User: A phenylalanine next to a tyrosine, where a strand runs into a loop, marks this site on a PilZ domain-containing protein from Paenibacillus. I have a nanobody design against it.

Target: MLQERQHQITVSIRVMKIGELNIHGKSHSVTPLELLPSGLVFLCPWEIPIHTNVILGYEIDDNVDHILLSGRIESRGLFYGRQLYHTEFYTDGDKKTRIVGMLNRMMFGHNDSNKISLYN

Starting nanobody: EVQLLESGGGEVQPGGSLRLSCAASGSISSIGTSSWYRQAPGKQREWVSTIFQGGTTQYAESVKGRFTISRDNAKNTLYLQMSSLRAEDTAVYYCARPEGPFRLLERDMAYWGQGTLVTVKP

Predicted structure:
């Protein structure tokens, strides 16, 4: 039996730049584990190169807002045998506010978005 | 300051079920990452399950399909529903939370409960 989750956040990534080279990479879904206005931790089954100056594009969607961001991978590791990535976003005040809105909807639904801010 | 208190452990026959609870108190304002670990006698503590921001869950392979992690944000309580229990599930079960975001591994856990014993009769 499947239970539908209100305001589930989905994340897709694509490679935008490797070193000085601009890339029009394909979009791939990943599993977001933690999202903040400053960045994201996600699981991805394939190896993303991190030793070269790599810029990723992120597409973050919760069926209310659709946010396009870029950022760089800060680190790669393992979460109990699964590849784990930590990224920091290149953001501005508008995008940070929109991410806060997504997080509040995810936590409390759109009816509760004004009661508690989980991320400033 | 976060304090964690596990409950719900006990003795059960193979194939049985138990529901563990972990009540959190103190300065809790986030529904971030929460995890269950277990330690069987004479063994290293091992990861069981994590529930992340927004409800995404991950499970150790040995418990996948039999255990379900969940939480109730209004009660600041983490749960582990255990089903189809086996003798190898006998252990002290601990809940744990990190101090801040992006801290997902055992070494990153800042707050631990005292543990609750689950014994599955052979």
């Amino acid at each position: 039996m499947l239970q539908e989750r209100q305001h589930q956040i989905t994340v897709s990534i694509r490679v935008m730049k490797i070193g000085e080279l601009n890339i029009h990479g394909k979009s791939h879904s990943v599993t977001p584990l933690e999202l903040l206005p400053s960045g994201l931790v996600f699981l991805c089954p394939w190896e993303i190169p991190i030793h070269t100056n790599v810029i990723l594009g992120y597409e973050i969607d919760d069926n209310v807002d659709h946010i396009l961001l870029s950022g760089r991978i800060e680190s790669r590791g393992l979460f109990y045998g699964r590849q784990l990535y930590h990224t920091e976003f290149y953001t501005d005040g508008d995008k940070k506010t929109r991410i806060v809105g997504m997080l509040n909807r995810m936590m409390f639904g759109h009816n509760d978005s004004n009661k508690i801010s989980l991320y400033n | 300051e976060v304090q964690l208190l596990e409950s719900g452990g006990g003795e059960v026959q193979p194939g049985g079920s138990l529901r563990l609870s972990c009540a959190a108190s103190g300065s809790i304002s986030s529904i971030g990452t929460s995890s269950w670990y277990r330690q069987a006698p004479g063994k290293q503590r091992e990861w069981v399950s994590t529930i992340f921001q927004g409800g995404t869950t991950q499970y150790a392979e040995s418990v996948k399909g039999r255990f379900t992690i969940s939480r109730d944000n209004a009660k600041n309580t983490l749960y582990l529903q255990m089903s189809s229990l086996r003798a190898e599930d006998t252990a002290v079960y601990y809940c744990a939370r990190p101090e801040g975001p992006f801290r997902l591994l055992e070494r990153d856990m800042a707050y631990w409960g005292q543990g609750t014993l689950v014994t599955v009769k052979p």

Numbering is sequential along each chain, not an antibody scheme. How do the two meet?

Advisor: That aromatic pair, target Phe79 and Tyr80, meets the nanobody's framework, CDR2 and CDR3. The binder also covers the target strand carrying Leu33, Glu34 and Leu36, and reaches a helix at target Met106 and Met107. All structures and binding outcomes here are computed predictions, and none comes from an experiment. Each step mutates the parent, the best nanobody so far, and is compared with it.

User: How does Tyr59His in CDR2 look for binding?

Advisor: Poor; predicted binding deteriorates, so the parent stays. Either ring only grazes target Arg82. Binder Gln53 loses its contact with target Met106, but nothing local explains the decline.

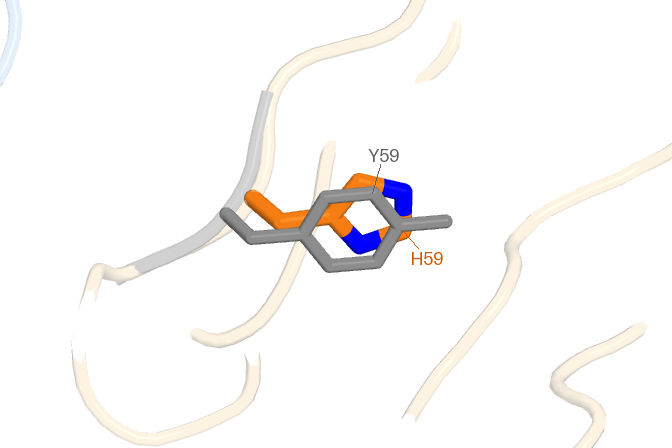
Tyr59His is shown with the old side chain gray and the new one orange, while target residues, blue in close-ups, are too distant to be drawn. Dashes in these pictures mark polar contacts in a single prediction; the description keeps to bonds found in a majority of the models.

User: After Gln58Ile, does the binder attach better than before?

Advisor: No, it is predicted to attach far less well. In the parent, this CDR2 glutamine lies against target Leu43 and Phe79 and hydrogen-bonds to target Arg82. The variant has no reliable placement. Isoleucine cannot make that bond and branches close to the backbone, and either could be the problem.

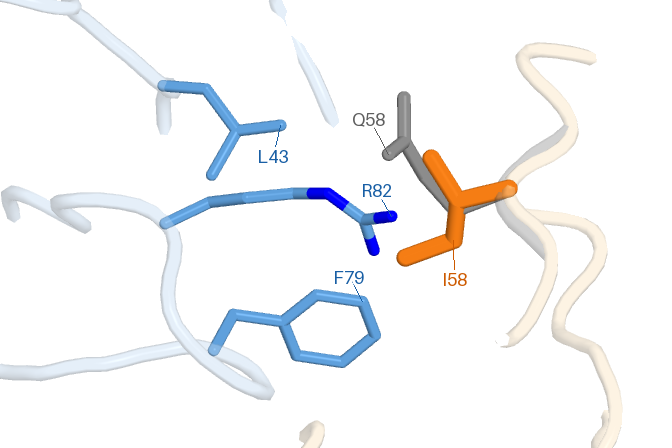
Gln58Ile is overlaid on the parent's pose beside target Leu43, Phe79 and Arg82.

User: Assess whether Phe52Tyr damages binding.

Advisor: It does; modelled binding suffers badly. Binder Phe52, in CDR2, rests on target Leu33 and Phe79. With tyrosine, no convincing complex emerges, perhaps because the added hydroxyl has neither room nor a polar partner in that oily patch.

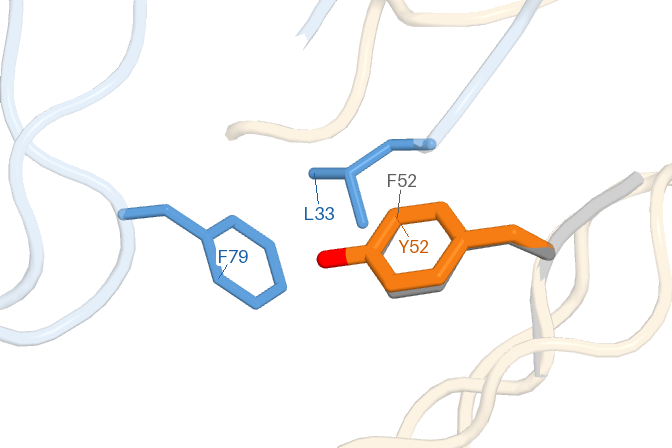
Phe52Tyr is overlaid on the parent's pose beside target Leu33 and Phe79.

User: Any binding benefit from Ser30Glu + Leu105Tyr?

Advisor: None. The pair is a large predicted liability and leaves the docking uncertain. In the parent, CDR1 Ser30 has no steady partner, while CDR3 Leu105 nestles against target Phe79 and Tyr80. Tyrosine might crowd those rings, but its effect cannot be separated from the new charge.

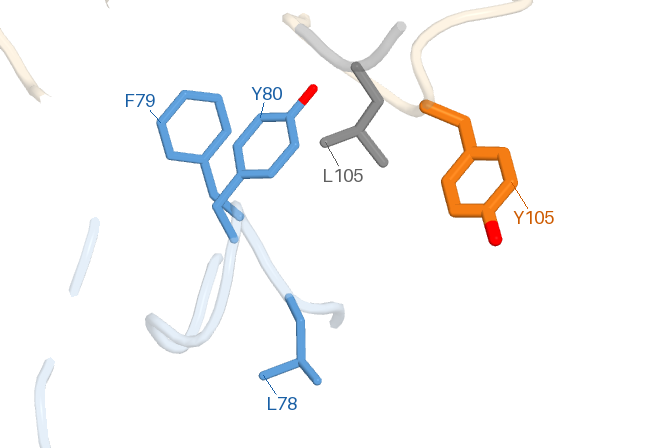
Leu105Tyr is superimposed on the parent's pose with target Leu78, Phe79 and Tyr80.

User: Should Tyr59Phe + Leu104Ile go into the affinity-maturation round?

Advisor: No; the pair is expected to undermine binding. Binder position 59 still only brushes target Arg82. In CDR3, isoleucine keeps leucine's contacts with target Phe79 and Leu84 but loses Glu34. Binder Gln53 and Leu105 let go of target Met106 and Tyr80, respectively. New contacts from binder Ile31 to target Leu118 and binder Gln58 to target Leu33 apparently do not compensate.

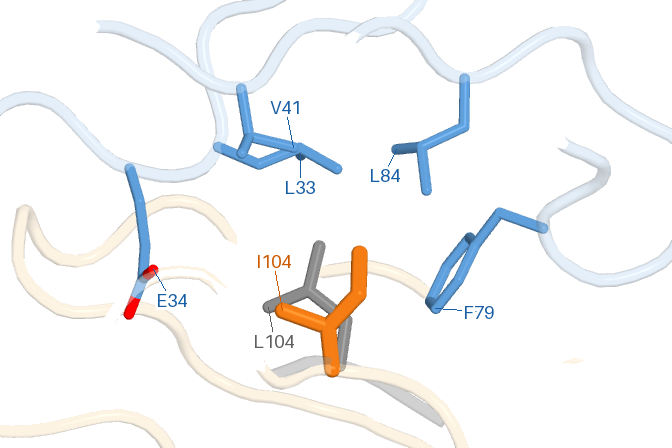
Leu104Ile is shown with target Leu33, Glu34, Val41, Phe79 and Leu84.

User: Does Leu104Ile alone strengthen, weaken or preserve binding?

Advisor: It weakens it, by this prediction, even without Tyr59Phe. The same contacts with target Glu34, Met106 and Tyr80 disappear, and binder Gln58 trades target Leu43 for Leu33. Leucine and isoleucine are similar in size and hydrophobicity, so shape probably matters: branching nearer the backbone seems to fill this space less well.

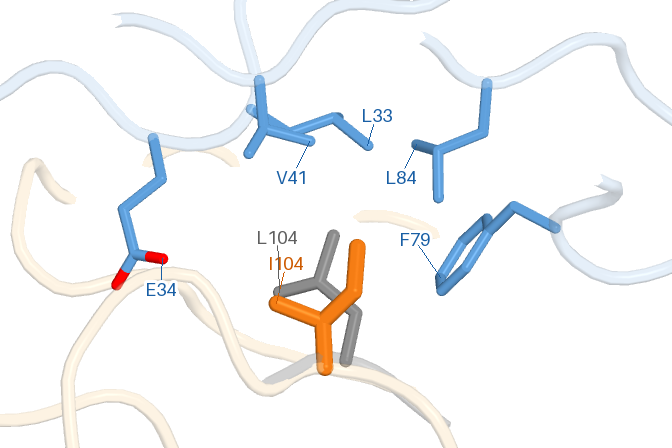
Leu104Ile appears among target Leu33, Glu34, Val41, Phe79 and Leu84.

User: How does Thr50Leu look?

Advisor: Very poor; computed binding deteriorates sharply. This CDR2 threonine sits at the fringe of target Phe79. A larger leucine may crowd the ring, though the variant's position is too uncertain to confirm that.

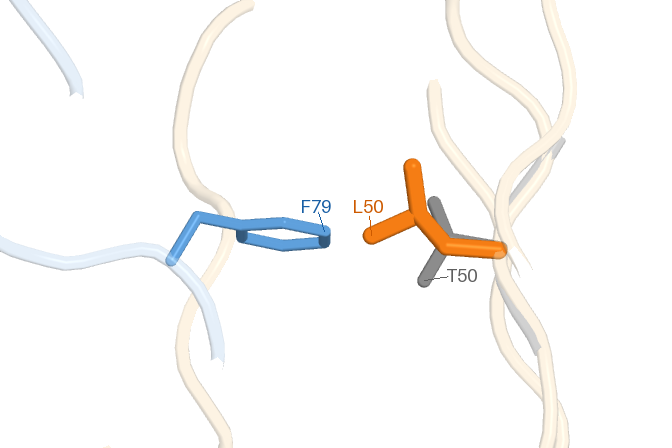
Thr50Leu is overlaid on the parent's pose next to target Phe79.

User: Does the binder attach better after Thr33Asn + Gly54Met?

Advisor: No, far less well in the prediction, with no dependable binding geometry. In the parent, CDR1 Thr33 hydrogen-bonds to target Glu34, and CDR2 Gly54 skims target Met106 and Met107. Both loops change at once, so neither mutation can take the blame alone.

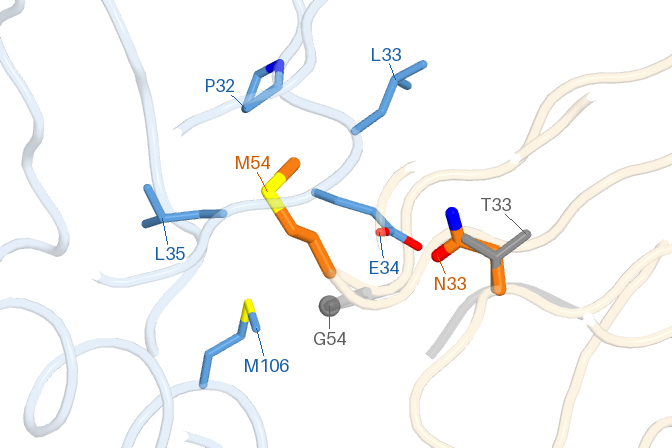
Thr33Asn + Gly54Met is overlaid on the parent's pose with target Pro32, Leu33, Glu34, Leu35 and Met106.

User: Assess whether Thr33Tyr harms binding.

Advisor: It does; predicted binding suffers greatly, and no clear arrangement emerges. Threonine offers target Glu34 a hydroxyl from close to the binder's backbone. Tyrosine carries its hydroxyl beyond a bulky ring, which probably does not fit.

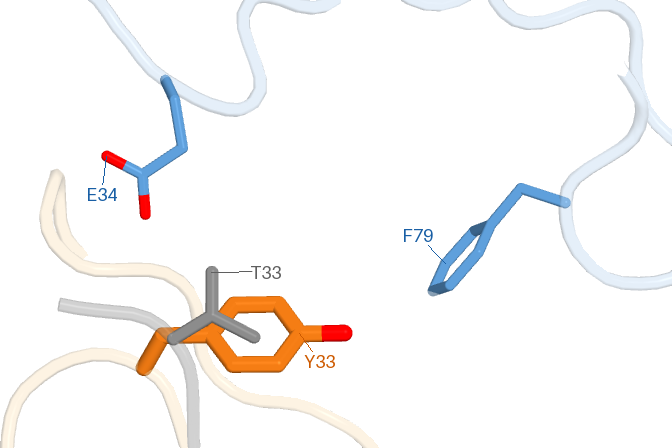
Thr33Tyr is shown with target Glu34 and Phe79.

User: Any benefit from Gly55Gln + Gln58Val in CDR2?

Advisor: None. It is a severe liability in the model, which cannot place the variant reliably. The parent's Gly55 has no consistent target contact. Valine, like isoleucine earlier, removes the amide that bonds to target Arg82. That is a plausible shared cause, though losing glycine's flexibility could also contribute.

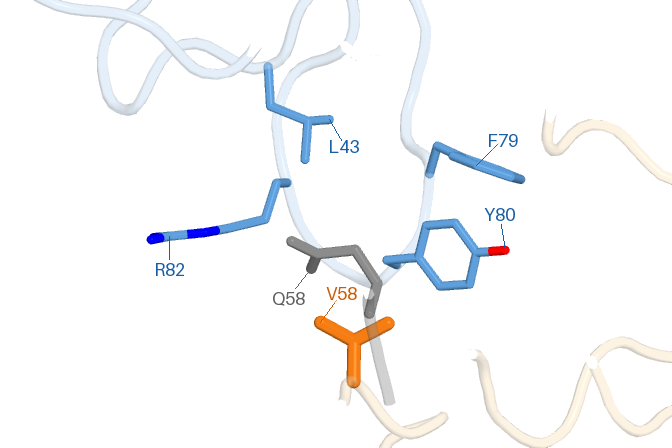
Gln58Val is shown with target Leu43, Phe79, Tyr80 and Arg82.

User: Should Gly54Glu go into affinity maturation?

Advisor: No; it is predicted to undermine binding severely. The glycine only grazes target Met106 and Met107, and the variant finds no trustworthy fit. Glutamate would bring a negative charge near hydrophobic side chains and target Glu34, probably an unfavorable setting for it.

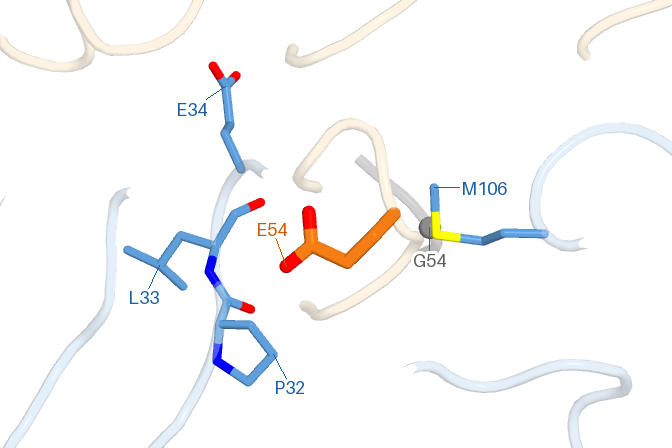
Gly54Glu is superimposed on the parent's pose with target Pro32, Leu33, Glu34 and Met106.

User: What is your best estimate for Phe102Ile: stronger, weaker or preserved binding?

Advisor: Far weaker, as computed, so the starting design remains the parent. Its CDR3 Phe102 fills a pocket lined by target Glu34, Leu36, Gly39, Leu40, Val41 and His86, while its backbone hydrogen-bonds to that glutamate. The variant's docking is unresolved. Isoleucine is hydrophobic too, but probably too short to replace the broad, flat ring.

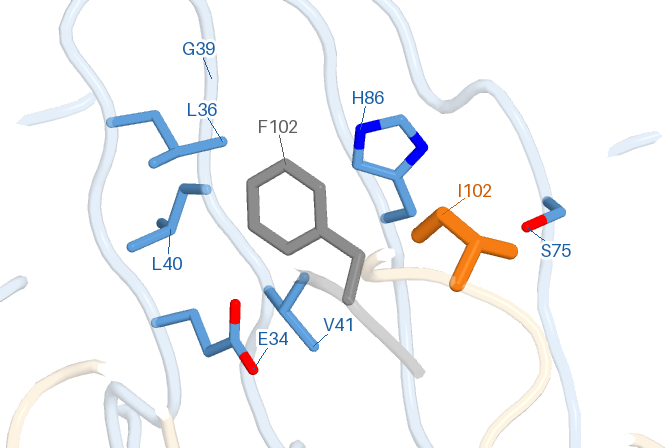
Phe102Ile is shown with target Glu34, Leu36, Gly39, Leu40, Val41, Ser75 and His86.

User: How does Leu104Phe look for binding?

Advisor: Very promising: predicted binding improves greatly, and this variant becomes the parent. The ring keeps leucine's contacts with target Glu34 and Phe79 and reaches target Leu33 and Val41 in place of Leu84. Binder Trp47 now meets target Arg82, and binder Thr50 settles against target Phe79. An aromatic side chain seems to fill this space better than leucine or isoleucine. The hydrogen bond from binder Thr33 to target Glu34 disappears, suggesting it is dispensable here.

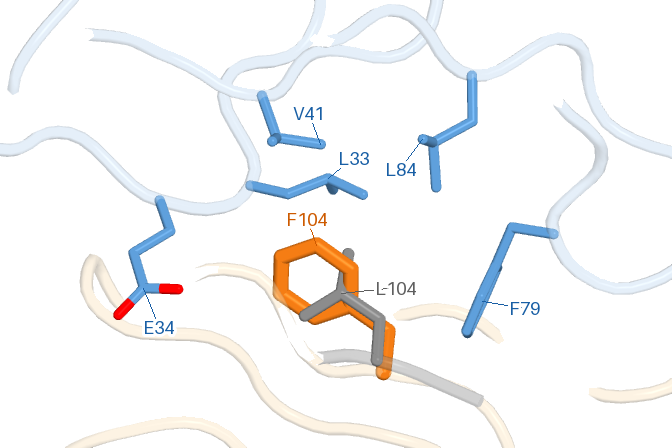
Leu104Phe is shown with target Leu33, Glu34, Val41, Phe79 and Leu84.

User: After Gly54Thr + Gly100Lys, does it attach better than this parent?

Advisor: Yes, it is predicted to attach better, and both mutations join Leu104Phe in the parent. Where glycine only brushes target Met106, threonine lies against target Pro32, Leu33 and Met106. Its hydroxyl bonds to the backbone of the first two. The backbones of binder Gln53 and Thr54 also bond to that of target Leu33, while binder Thr56 bonds to the backbone of target Pro32 and touches Leu33. Binder Phe104 gives up its contact with that leucine.

CDR2 thus appears to pair with the edge of the target strand. Binder position 100, in CDR3, has no steady contact before or after. The contacts point toward the threonine, but neither mutation is tried alone, so the credit stays with the pair.

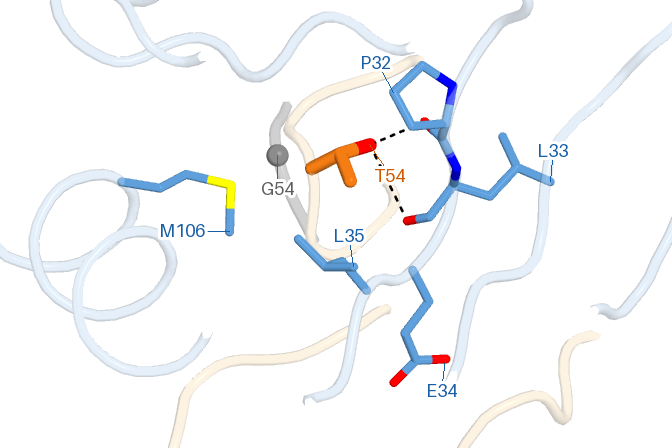
Gly54Thr is shown with target Pro32, Leu33, Glu34, Leu35 and Met106.

User: Assess whether Arg103Lys damages binding.

Advisor: It doesn't; modelled binding is stable, and the parent stays. This CDR3 arginine hardly reaches target Glu34, and lysine keeps the charge without a steady partner. Binder Thr33 regains its bond to target Glu34 and binder Phe104 its contact with target Leu33, with no evident benefit.

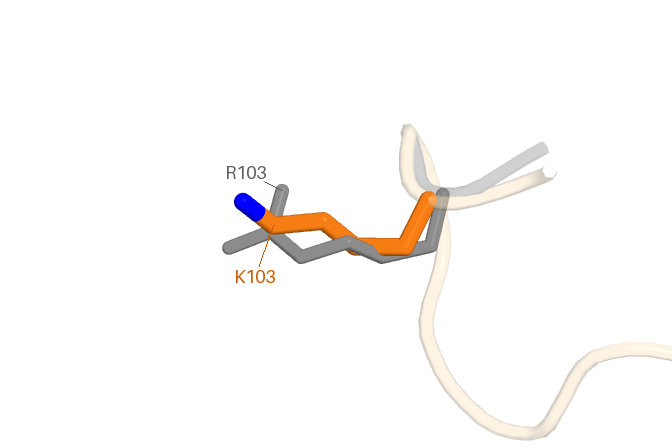
Arg103Lys is shown with no target residue near enough to draw.

User: Any binding benefit from Ser30Ile + Thr54Met?

Advisor: No predicted benefit and no harm, so neither is kept. Binder position 30 loses faint contacts with target Met107, Ile116 and Leu118. Methionine lacks threonine's hydroxyl bonds, but retains the backbone bond to target Leu33 and adds packing against target Ile9, Glu34 and Leu35.

Elsewhere, binder Ile31 and Thr33 gain target Phe108 and Glu34, respectively, while binder Tyr37, Gln53 and Gln58 lose target Tyr80, Met106 and Leu43. The gains and losses may simply balance.

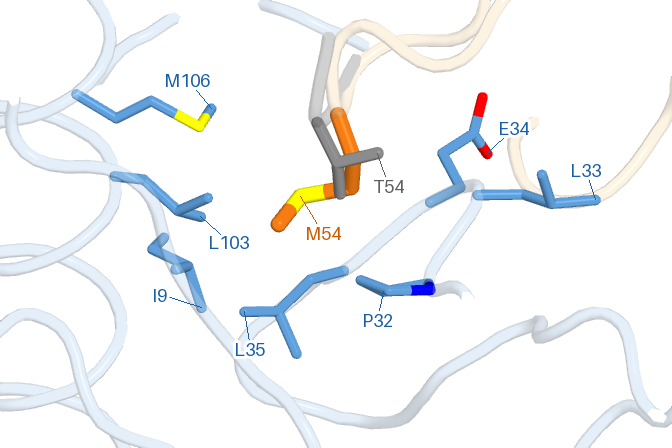
Thr54Met is shown with target Ile9, Pro32, Leu33, Glu34, Leu35, Leu103 and Met106.

User: Should Gln53Met go into affinity maturation?

Advisor: Optional; predicted binding is about the same, and the parent is retained. This CDR2 glutamine hydrogen-bonds to target Tyr119 and the backbone of target Leu35. Methionine trades those bonds for packing against target Leu35 and Leu103, while still touching Glu34 and Met106 and pairing with the Leu33 backbone. Binder Thr33 regains target Glu34, and binder Gln58 loses target Leu43. Hydrophobic contact seems able to stand in for polar bonds here.

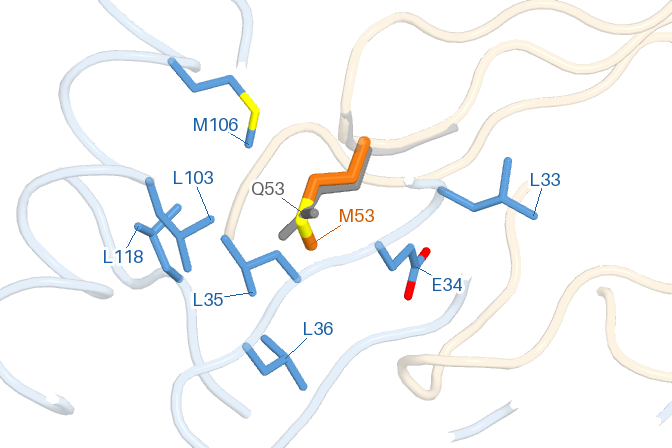
Gln53Met is shown with target Leu33, Glu34, Leu35, Leu36, Leu103, Met106 and Leu118.

User: Which design comes out best overall?

Advisor: The one carrying Gly54Thr + Gly100Lys + Leu104Phe. It is predicted to bind far better than the start, with a confidently modelled interface.

Its sequence: EVQLLESGGGEVQPGGSLRLSCAASGSISSIGTSSWYRQAPGKQREWVSTIFQTGTTQYAESVKGRFTISRDNAKNTLYLQMSSLRAEDTAVYYCARPEKPFRFLERDMAYWGQGTLVTVKP

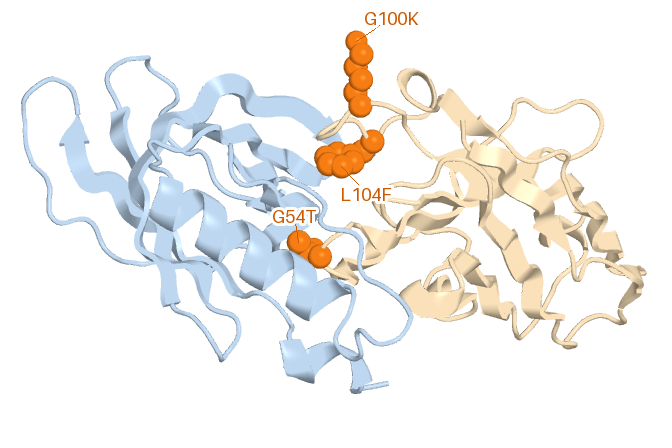
The whole final complex has the target pale blue, the binder pale orange and the side chains that differ from the start as orange spheres.

User: What does this target want from a binder?

Advisor: The predictions favor two aromatic anchors in CDR3: binder Phe102 in the pocket by target Leu36, Val41 and His86, and binder Phe104 against target Glu34, Val41, Phe79 and Leu84. Around target Phe79 and Tyr80, they favor hydrophobic packing from binder Trp47, Phe52 and Leu105, with a compact Thr50 and a hydrogen bond from Tyr37, although the two framework residues are never varied. Binder position 58 does best with glutamine, which both packs and bonds to target Arg82.

Along target Pro32 and Leu33, they favor backbone pairing from binder positions 53 and 54, supported by Thr56. Glutamine and threonine serve there, and methionine appears tolerated at either position in the best design.

On the binder, the predictions argue against isoleucine at 58, 102 or 104, tyrosine at 33 or 52, leucine at 50, histidine at 59 and glutamate at 54. Matching the shape of this surface appears to matter more than hydrophobicity alone.